The binder covers a patch of β-strands and neighbouring loops on a DUF1036 domain-containing protein from an unclassified Bacillus, a surface that mixes aromatic, aliphatic and charged side chains. The binder itself is a helical miniprotein of 70 residues. Every structure and binding effect here comes from computation, not measurement.

Target sequence, possibly one domain of the protein: MGLSFHNQTNEKIYVAIAYSDADCQSEGNIQWRKRGWWTITPNNTVLVWNGSANNKMFLYYAENDGPTRIWAGDRFTDLPRTAFNRCWTIPGGTDSRNLGLRLFTATADNFTMNLTP

Starting binder: VSDRDYTAAEMMFDMSMLMHPEYLRQLRRTPEGRRALREQGRRVRRYFERNGLAVSPEAARAIAAAEAEQ

A model of the two together, with the target as the first chain:
């Protein structure tokens, strides 16, 4: 069970996600974690989060090389350019970009987000 | 997201961010982040107005401060 991403494009895609995590308790009671990056080669699927995804909110950001194609939304946080695993509110250093993530609610215990051209 | 698609859970996420000092400091560093704060404040304010909900003085100040970001 979990959240997966499937790459329906002909280029590599890099994905970052965010999800609720009680270990990220901080001021304001924001308990969300952000993690990246997963690399997904064309026509492959990668599991990025374990557990029942049904009725859970997630955020994601994805891009190909370049980038020439991005999947972005309107919830912003600093995403480091290198691999990371940190609480949502932690600011990035000079090697970070402030990027907008897409928020969605998954509808199944095993949910796959399809990344289309 | 349209106003009709904006849920209570999404509003709670956004409101929590507006009341978090470290998050606010993160976004205030850039014009893009300040714009994002204004938009986030506007979404939350409109949610409370549309649903006829009372907002605490603390939340009201946080929303107003976000919408005033330059």

Each candidate is made from the running best, initially the starting binder, and compared with it. Substitutions are always in the binder.

What does Q26E do in the second helix?

Prediction: Binding is greatly reduced. Binder Q26 hydrogen-bonds to target T77 and the backbones of target D78 and T89. Glutamate loses these bonds and puts a negative charge beside D78. It is similar in size but lacks the amide's hydrogen-bond donor, so the site probably depends on chemistry as well as shape.

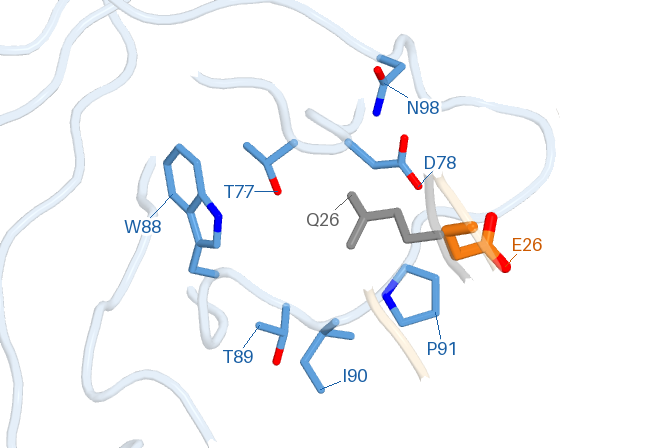
Q26E near target T77, D78 and T89, with the old side chain gray, the new one orange and target residues blue. Only one of the repeated predictions is pictured each time, with dashes for its possible hydrogen bonds; the text goes by what most predictions agree on, which may be fewer bonds.

How does H20N/Q40H compare?

Prediction: Binding is improved, and this becomes the running best. In the loop after the first helix, N20 keeps histidine's contact with target I30 and trades target T89 for a hydrogen bond to the target's E27 backbone. In the third helix, Q40 has no steady partner, whereas H40 lies against target D74 and R75 and bonds to the D74 backbone. Either substitution could be responsible. Binder E39 also now sits near the like-charged D74.

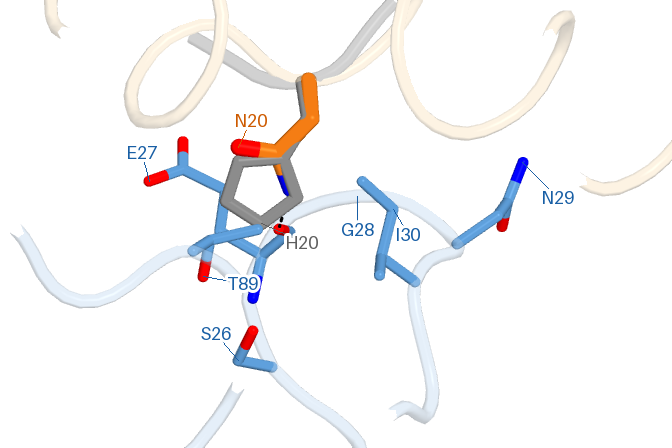
H20N beside target E27, I30 and T89.

What follows from E10V in the first helix?

Prediction: Binding is essentially unchanged, and the running best stays. Valine retains glutamate's contact with target L103 and adds target M57, suggesting that a charge is dispensable here.

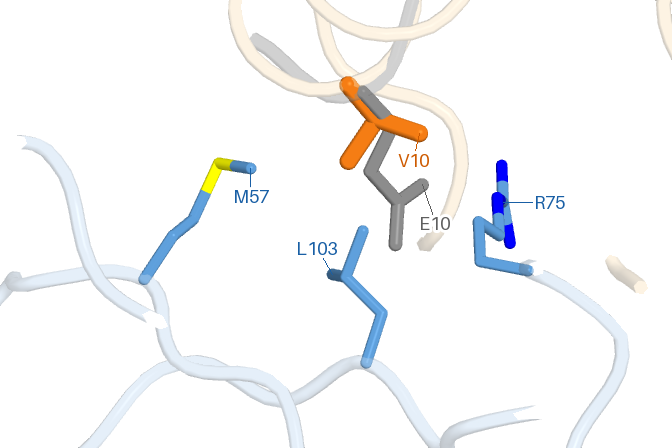
E10V with target M57, R75 and L103.

What about E10T/F13M, both in the first helix?

Prediction: Binding is sharply reduced. Binder F13 nestles among target W32, L59, R75 and W88. Methionine reaches target L103 but loses L59 and W88, while T10 only grazes the surface and binder Q26 loses its bond to target T77. A flexible chain may fill this site less well than a flat ring, though the two substitutions cannot be separated.

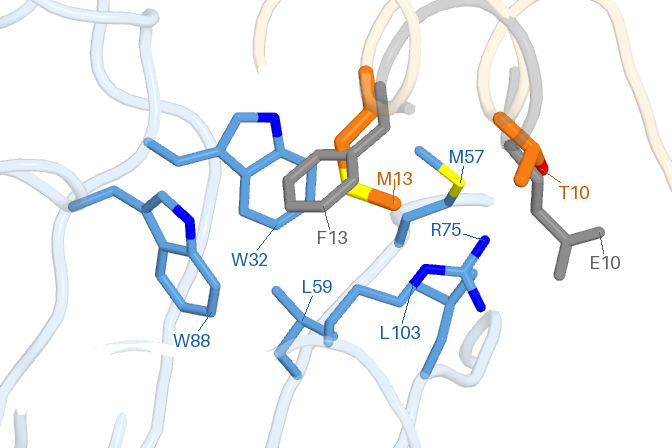
E10T/F13M among target W32, L59, W88 and L103.

How does D14L/H40I fare?

Prediction: Binding is greatly reduced, and no reliable bound arrangement emerges. In the running best, D14 of the first helix forms a salt bridge with target R75, and H40 bonds to the target's D74 backbone. Hydrocarbon side chains can do neither, which is a plausible cause.

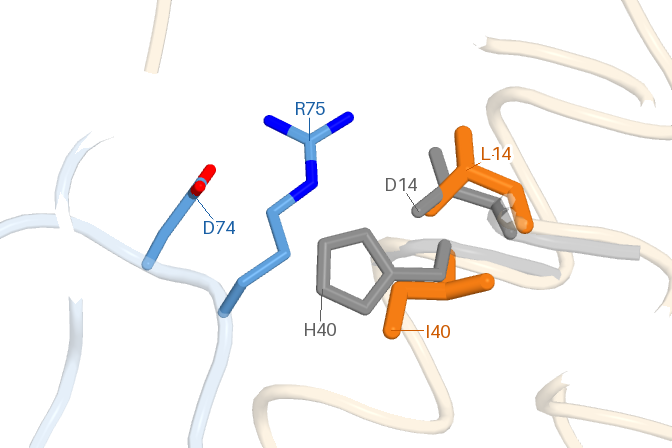
D14L/H40I laid onto the earlier design's pose, near target D74 and R75.

And if the pair is D14L/N20D?

Prediction: Again binding is much reduced, with the binder's placement uncertain. Leucine cannot pair with target R75, and aspartate lacks the donor that N20 offers the target's E27 backbone. The recurrence casts suspicion on D14L, but it is never tested alone.

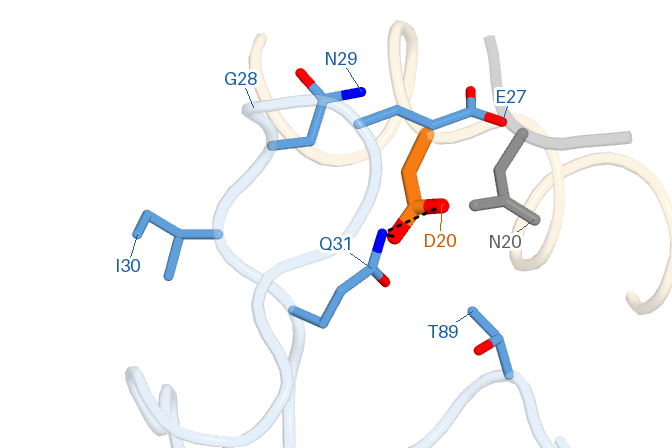
N20D by target E27, G28 and I30.

What happens with D14E/Q26E?

Prediction: There is a large reduction in binding, and no dependable model of the complex. D14E lengthens the partner of target R75 while keeping its charge. Q26E is already very costly alone, so this says little about glutamate at position 14.

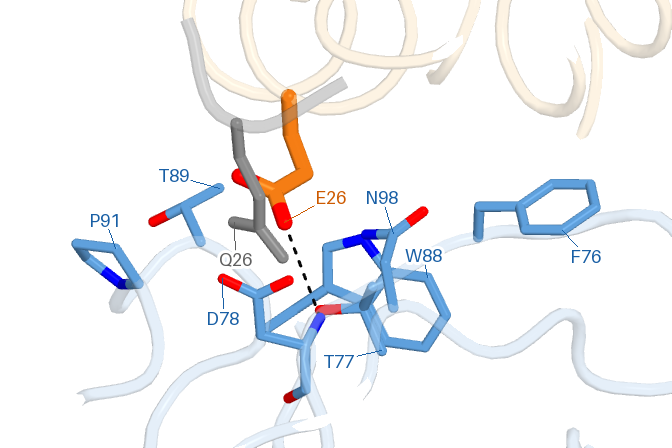
Q26E facing target T77, D78 and T89.

Where does N20D/A36F lead?

Prediction: Binding is reduced. D20 exchanges the bond to target E27 for bonds to target S26 and the target's G28 backbone. In the third helix, F36 keeps alanine's contact with target F76 and adds target D74. However, binder M17 loses target W88, and binder H40 stops packing against D74. The larger ring may displace its neighbours, although aspartate could also contribute.

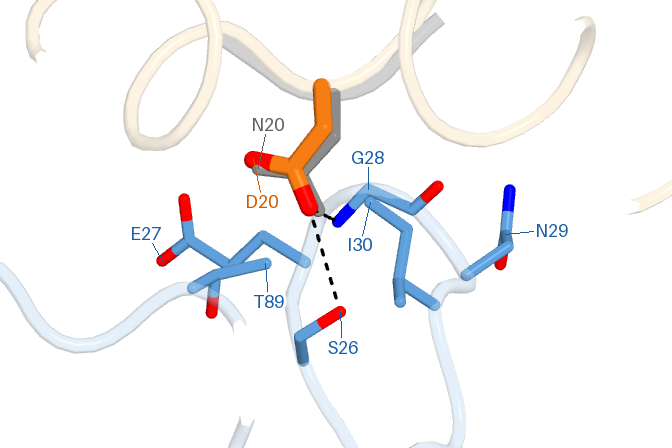
N20D alongside target S26, G28 and I30.

What is the effect of F13R/R43W?

Prediction: Binding is heavily reduced, and the binder cannot be placed with confidence. F13R brings a positive charge to a largely hydrophobic site bordered by target R75. R43W, in the third helix, removes the side chain that forms a salt bridge with target D74. Either could explain the loss.

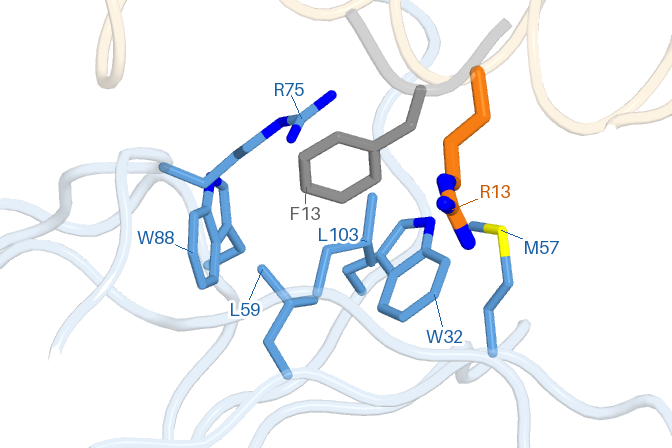
F13R laid onto the earlier design's pose, among target W32, L59, R75 and W88.

What does E10M/Q26N bring?

Prediction: Binding is strongly reduced. M10 still touches target L103. N26 bonds to target N98 in place of glutamine's partners, target T77, D78 and T89, and binder Y23 loses contact with T89. Asparagine seems too short to make the original bonds, though E10M may share the cost.

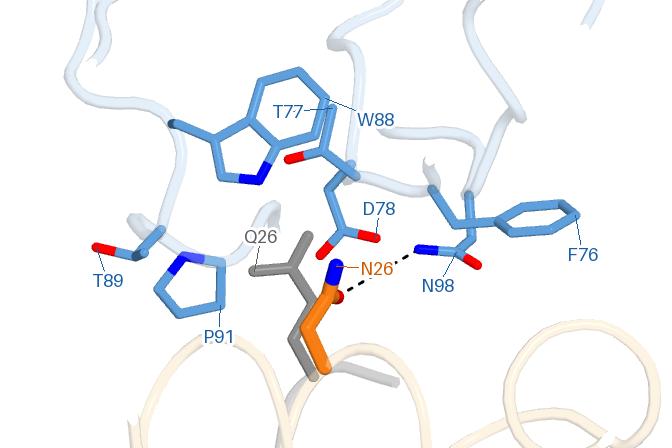
Q26N with target T77, D78, T89 and N98.

How does the binder respond to E22D/A36L?

Prediction: A steep reduction in binding results. Position 22, in the second helix, only brushes the target with either acid. L36 touches target F76 as alanine does, but binder L27 loses its own contact with that ring. As with A36F, bulk may be crowding the interface, though neither substitution at 36 is isolated.

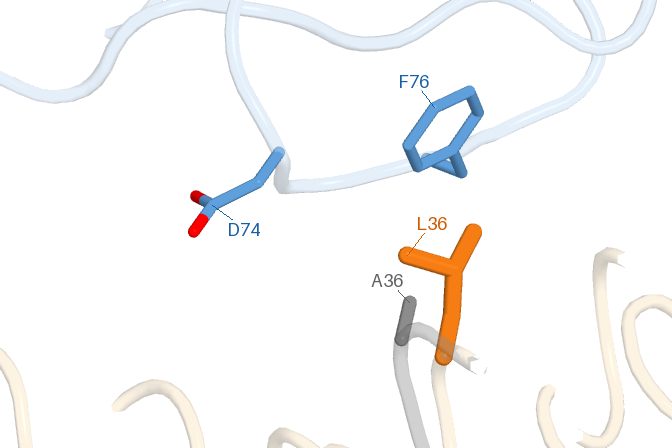
A36L next to target D74 and F76.

What does E22L do alone?

Prediction: Binding is about the same, and leucine is not kept. It rests against target T89, I90 and P91, where glutamate makes only glancing contact. Extra packing at this edge apparently adds little.

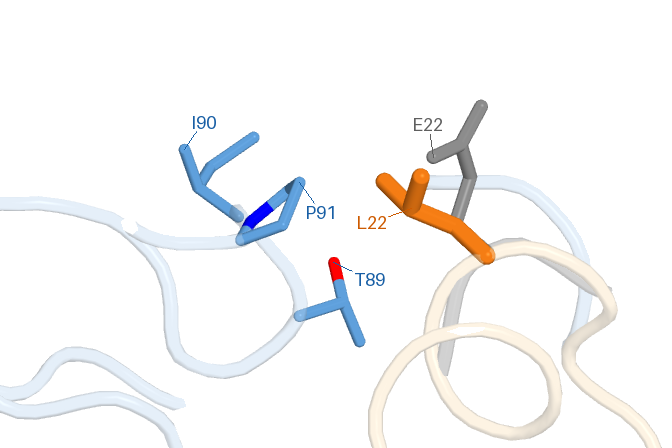
E22L beside target T89, I90 and P91.

What comes of D5E, in the loop before the first helix?

Prediction: The running best stays, with binding effectively unchanged. Neither acid makes steady contact with the target.

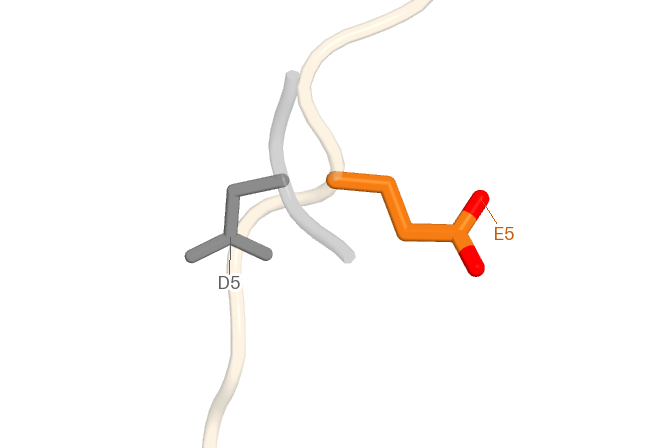
D5E, with no target residue close enough to draw.

How does M17A/E39R perform?

Prediction: Binding is improved, giving a new running best. In the first helix, M17 lies against target I30 and W88, whereas alanine only grazes I30. Binder Y23 gains a hydrogen bond to W88, perhaps using the freed space. In the third helix, arginine replaces a like-charge encounter with target D74 by a salt bridge. Both changes make chemical sense, and their shares are unknown.

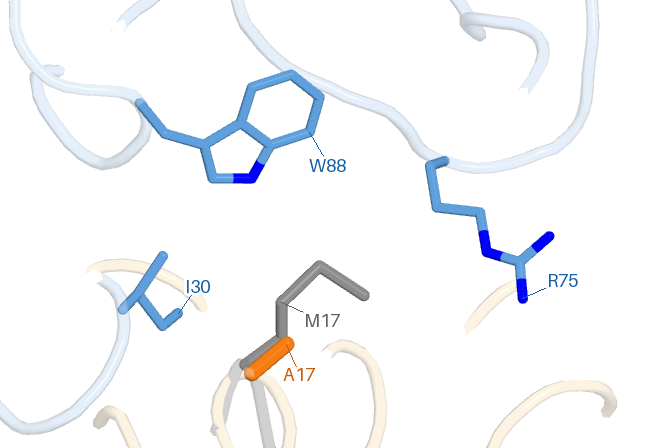
M17A near target I30, R75 and W88.

What does N20Y change?

Prediction: Binding is roughly unchanged, so N20 stays. Tyrosine gives up the bond to the target's E27 backbone and contact with target I30, leaning instead on target E27 and T89. Binder Y23 also stops packing on target F76. The new contacts may offset these losses.

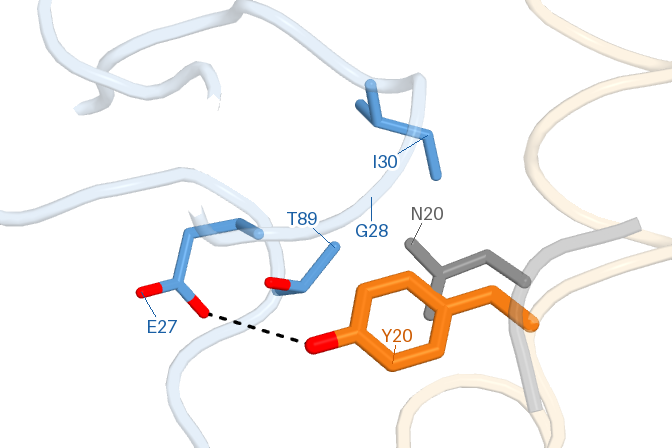
N20Y with target E27, I30 and T89.

What about E22Q?

Prediction: It leaves binding much the same and is not adopted. Glutamine touches target P91, which glutamate only skims. Together with E22L, this suggests the charge at 22 matters little.

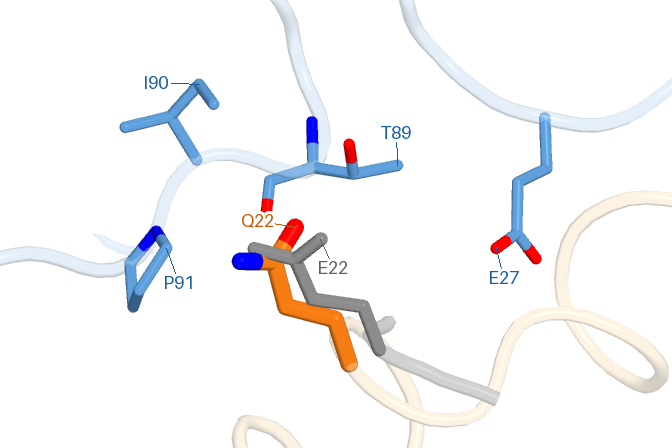
E22Q by target T89, I90 and P91.

How does E32Y fare in the third helix?

Prediction: Binding is reduced. Tyrosine retains glutamate's contact with target F76, and both touches target N98 and bonds to its backbone. These added contacts do not explain the decline.

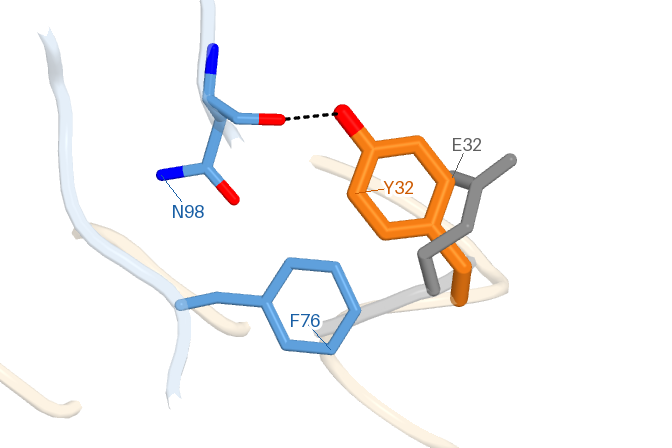
E32Y beside target F76 and N98.

What does G33A do in the third helix?

Prediction: Binding is improved, and the candidate becomes the running best. Glycine has no steady contact, while alanine's methyl group meets target F76. Binder A36 gains target D74, although binder Y23 stops packing on F76. Alanine probably fills a small gap and may also steady the helix.

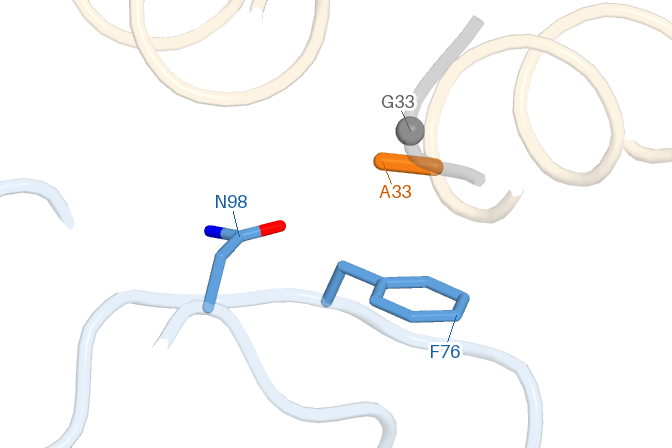
G33A with target F76 and N98.

The overall best carries M17A/H20N/G33A/E39R/Q40H. Its predicted binding is greatly improved over the start, and its interface is modelled with confidence.

Final binder: VSDRDYTAAEMMFDMSALMNPEYLRQLRRTPEARRALRRHGRRVRRYFERNGLAVSPEAARAIAAAEAEQ

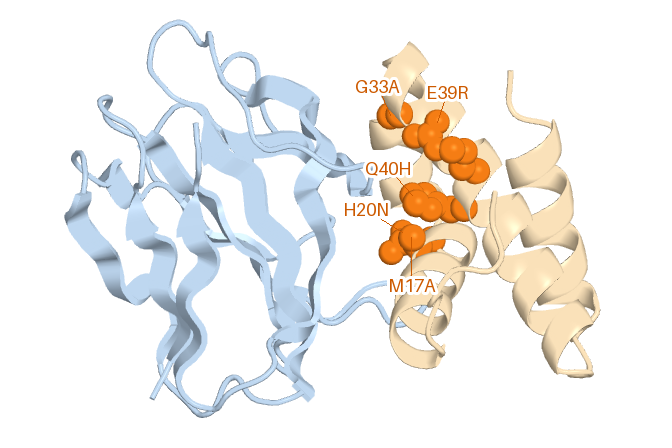
The final complex, target pale blue and binder pale orange, with side chains that differ from the start as orange spheres.

The predictions favor glutamine at binder position 26, with the reach and hydrogen-bond donor to engage target T77, D78 and T89, while binder R29 pairs with D78. They favor keeping the ring of binder F13 among target W32, L59, R75 and W88, and binder D14 opposite R75, though both conclusions rest on paired substitutions. Binder Y23 bonds to target W88 and the F76 backbone, with a small alanine at binder 17.

Around target F76, the models favor alanine at binder 33 and 36. Target D74 is met by binder arginines at 39 and 43 and a backbone bond from binder H40. Binder positions 5, 10, 20 and 22 each tolerate some change. Avoid an acid at 26 and tyrosine at 32, and be wary of shortening 26, enlarging 36 or removing salt bridges. More contacts alone do not ensure better predicted binding.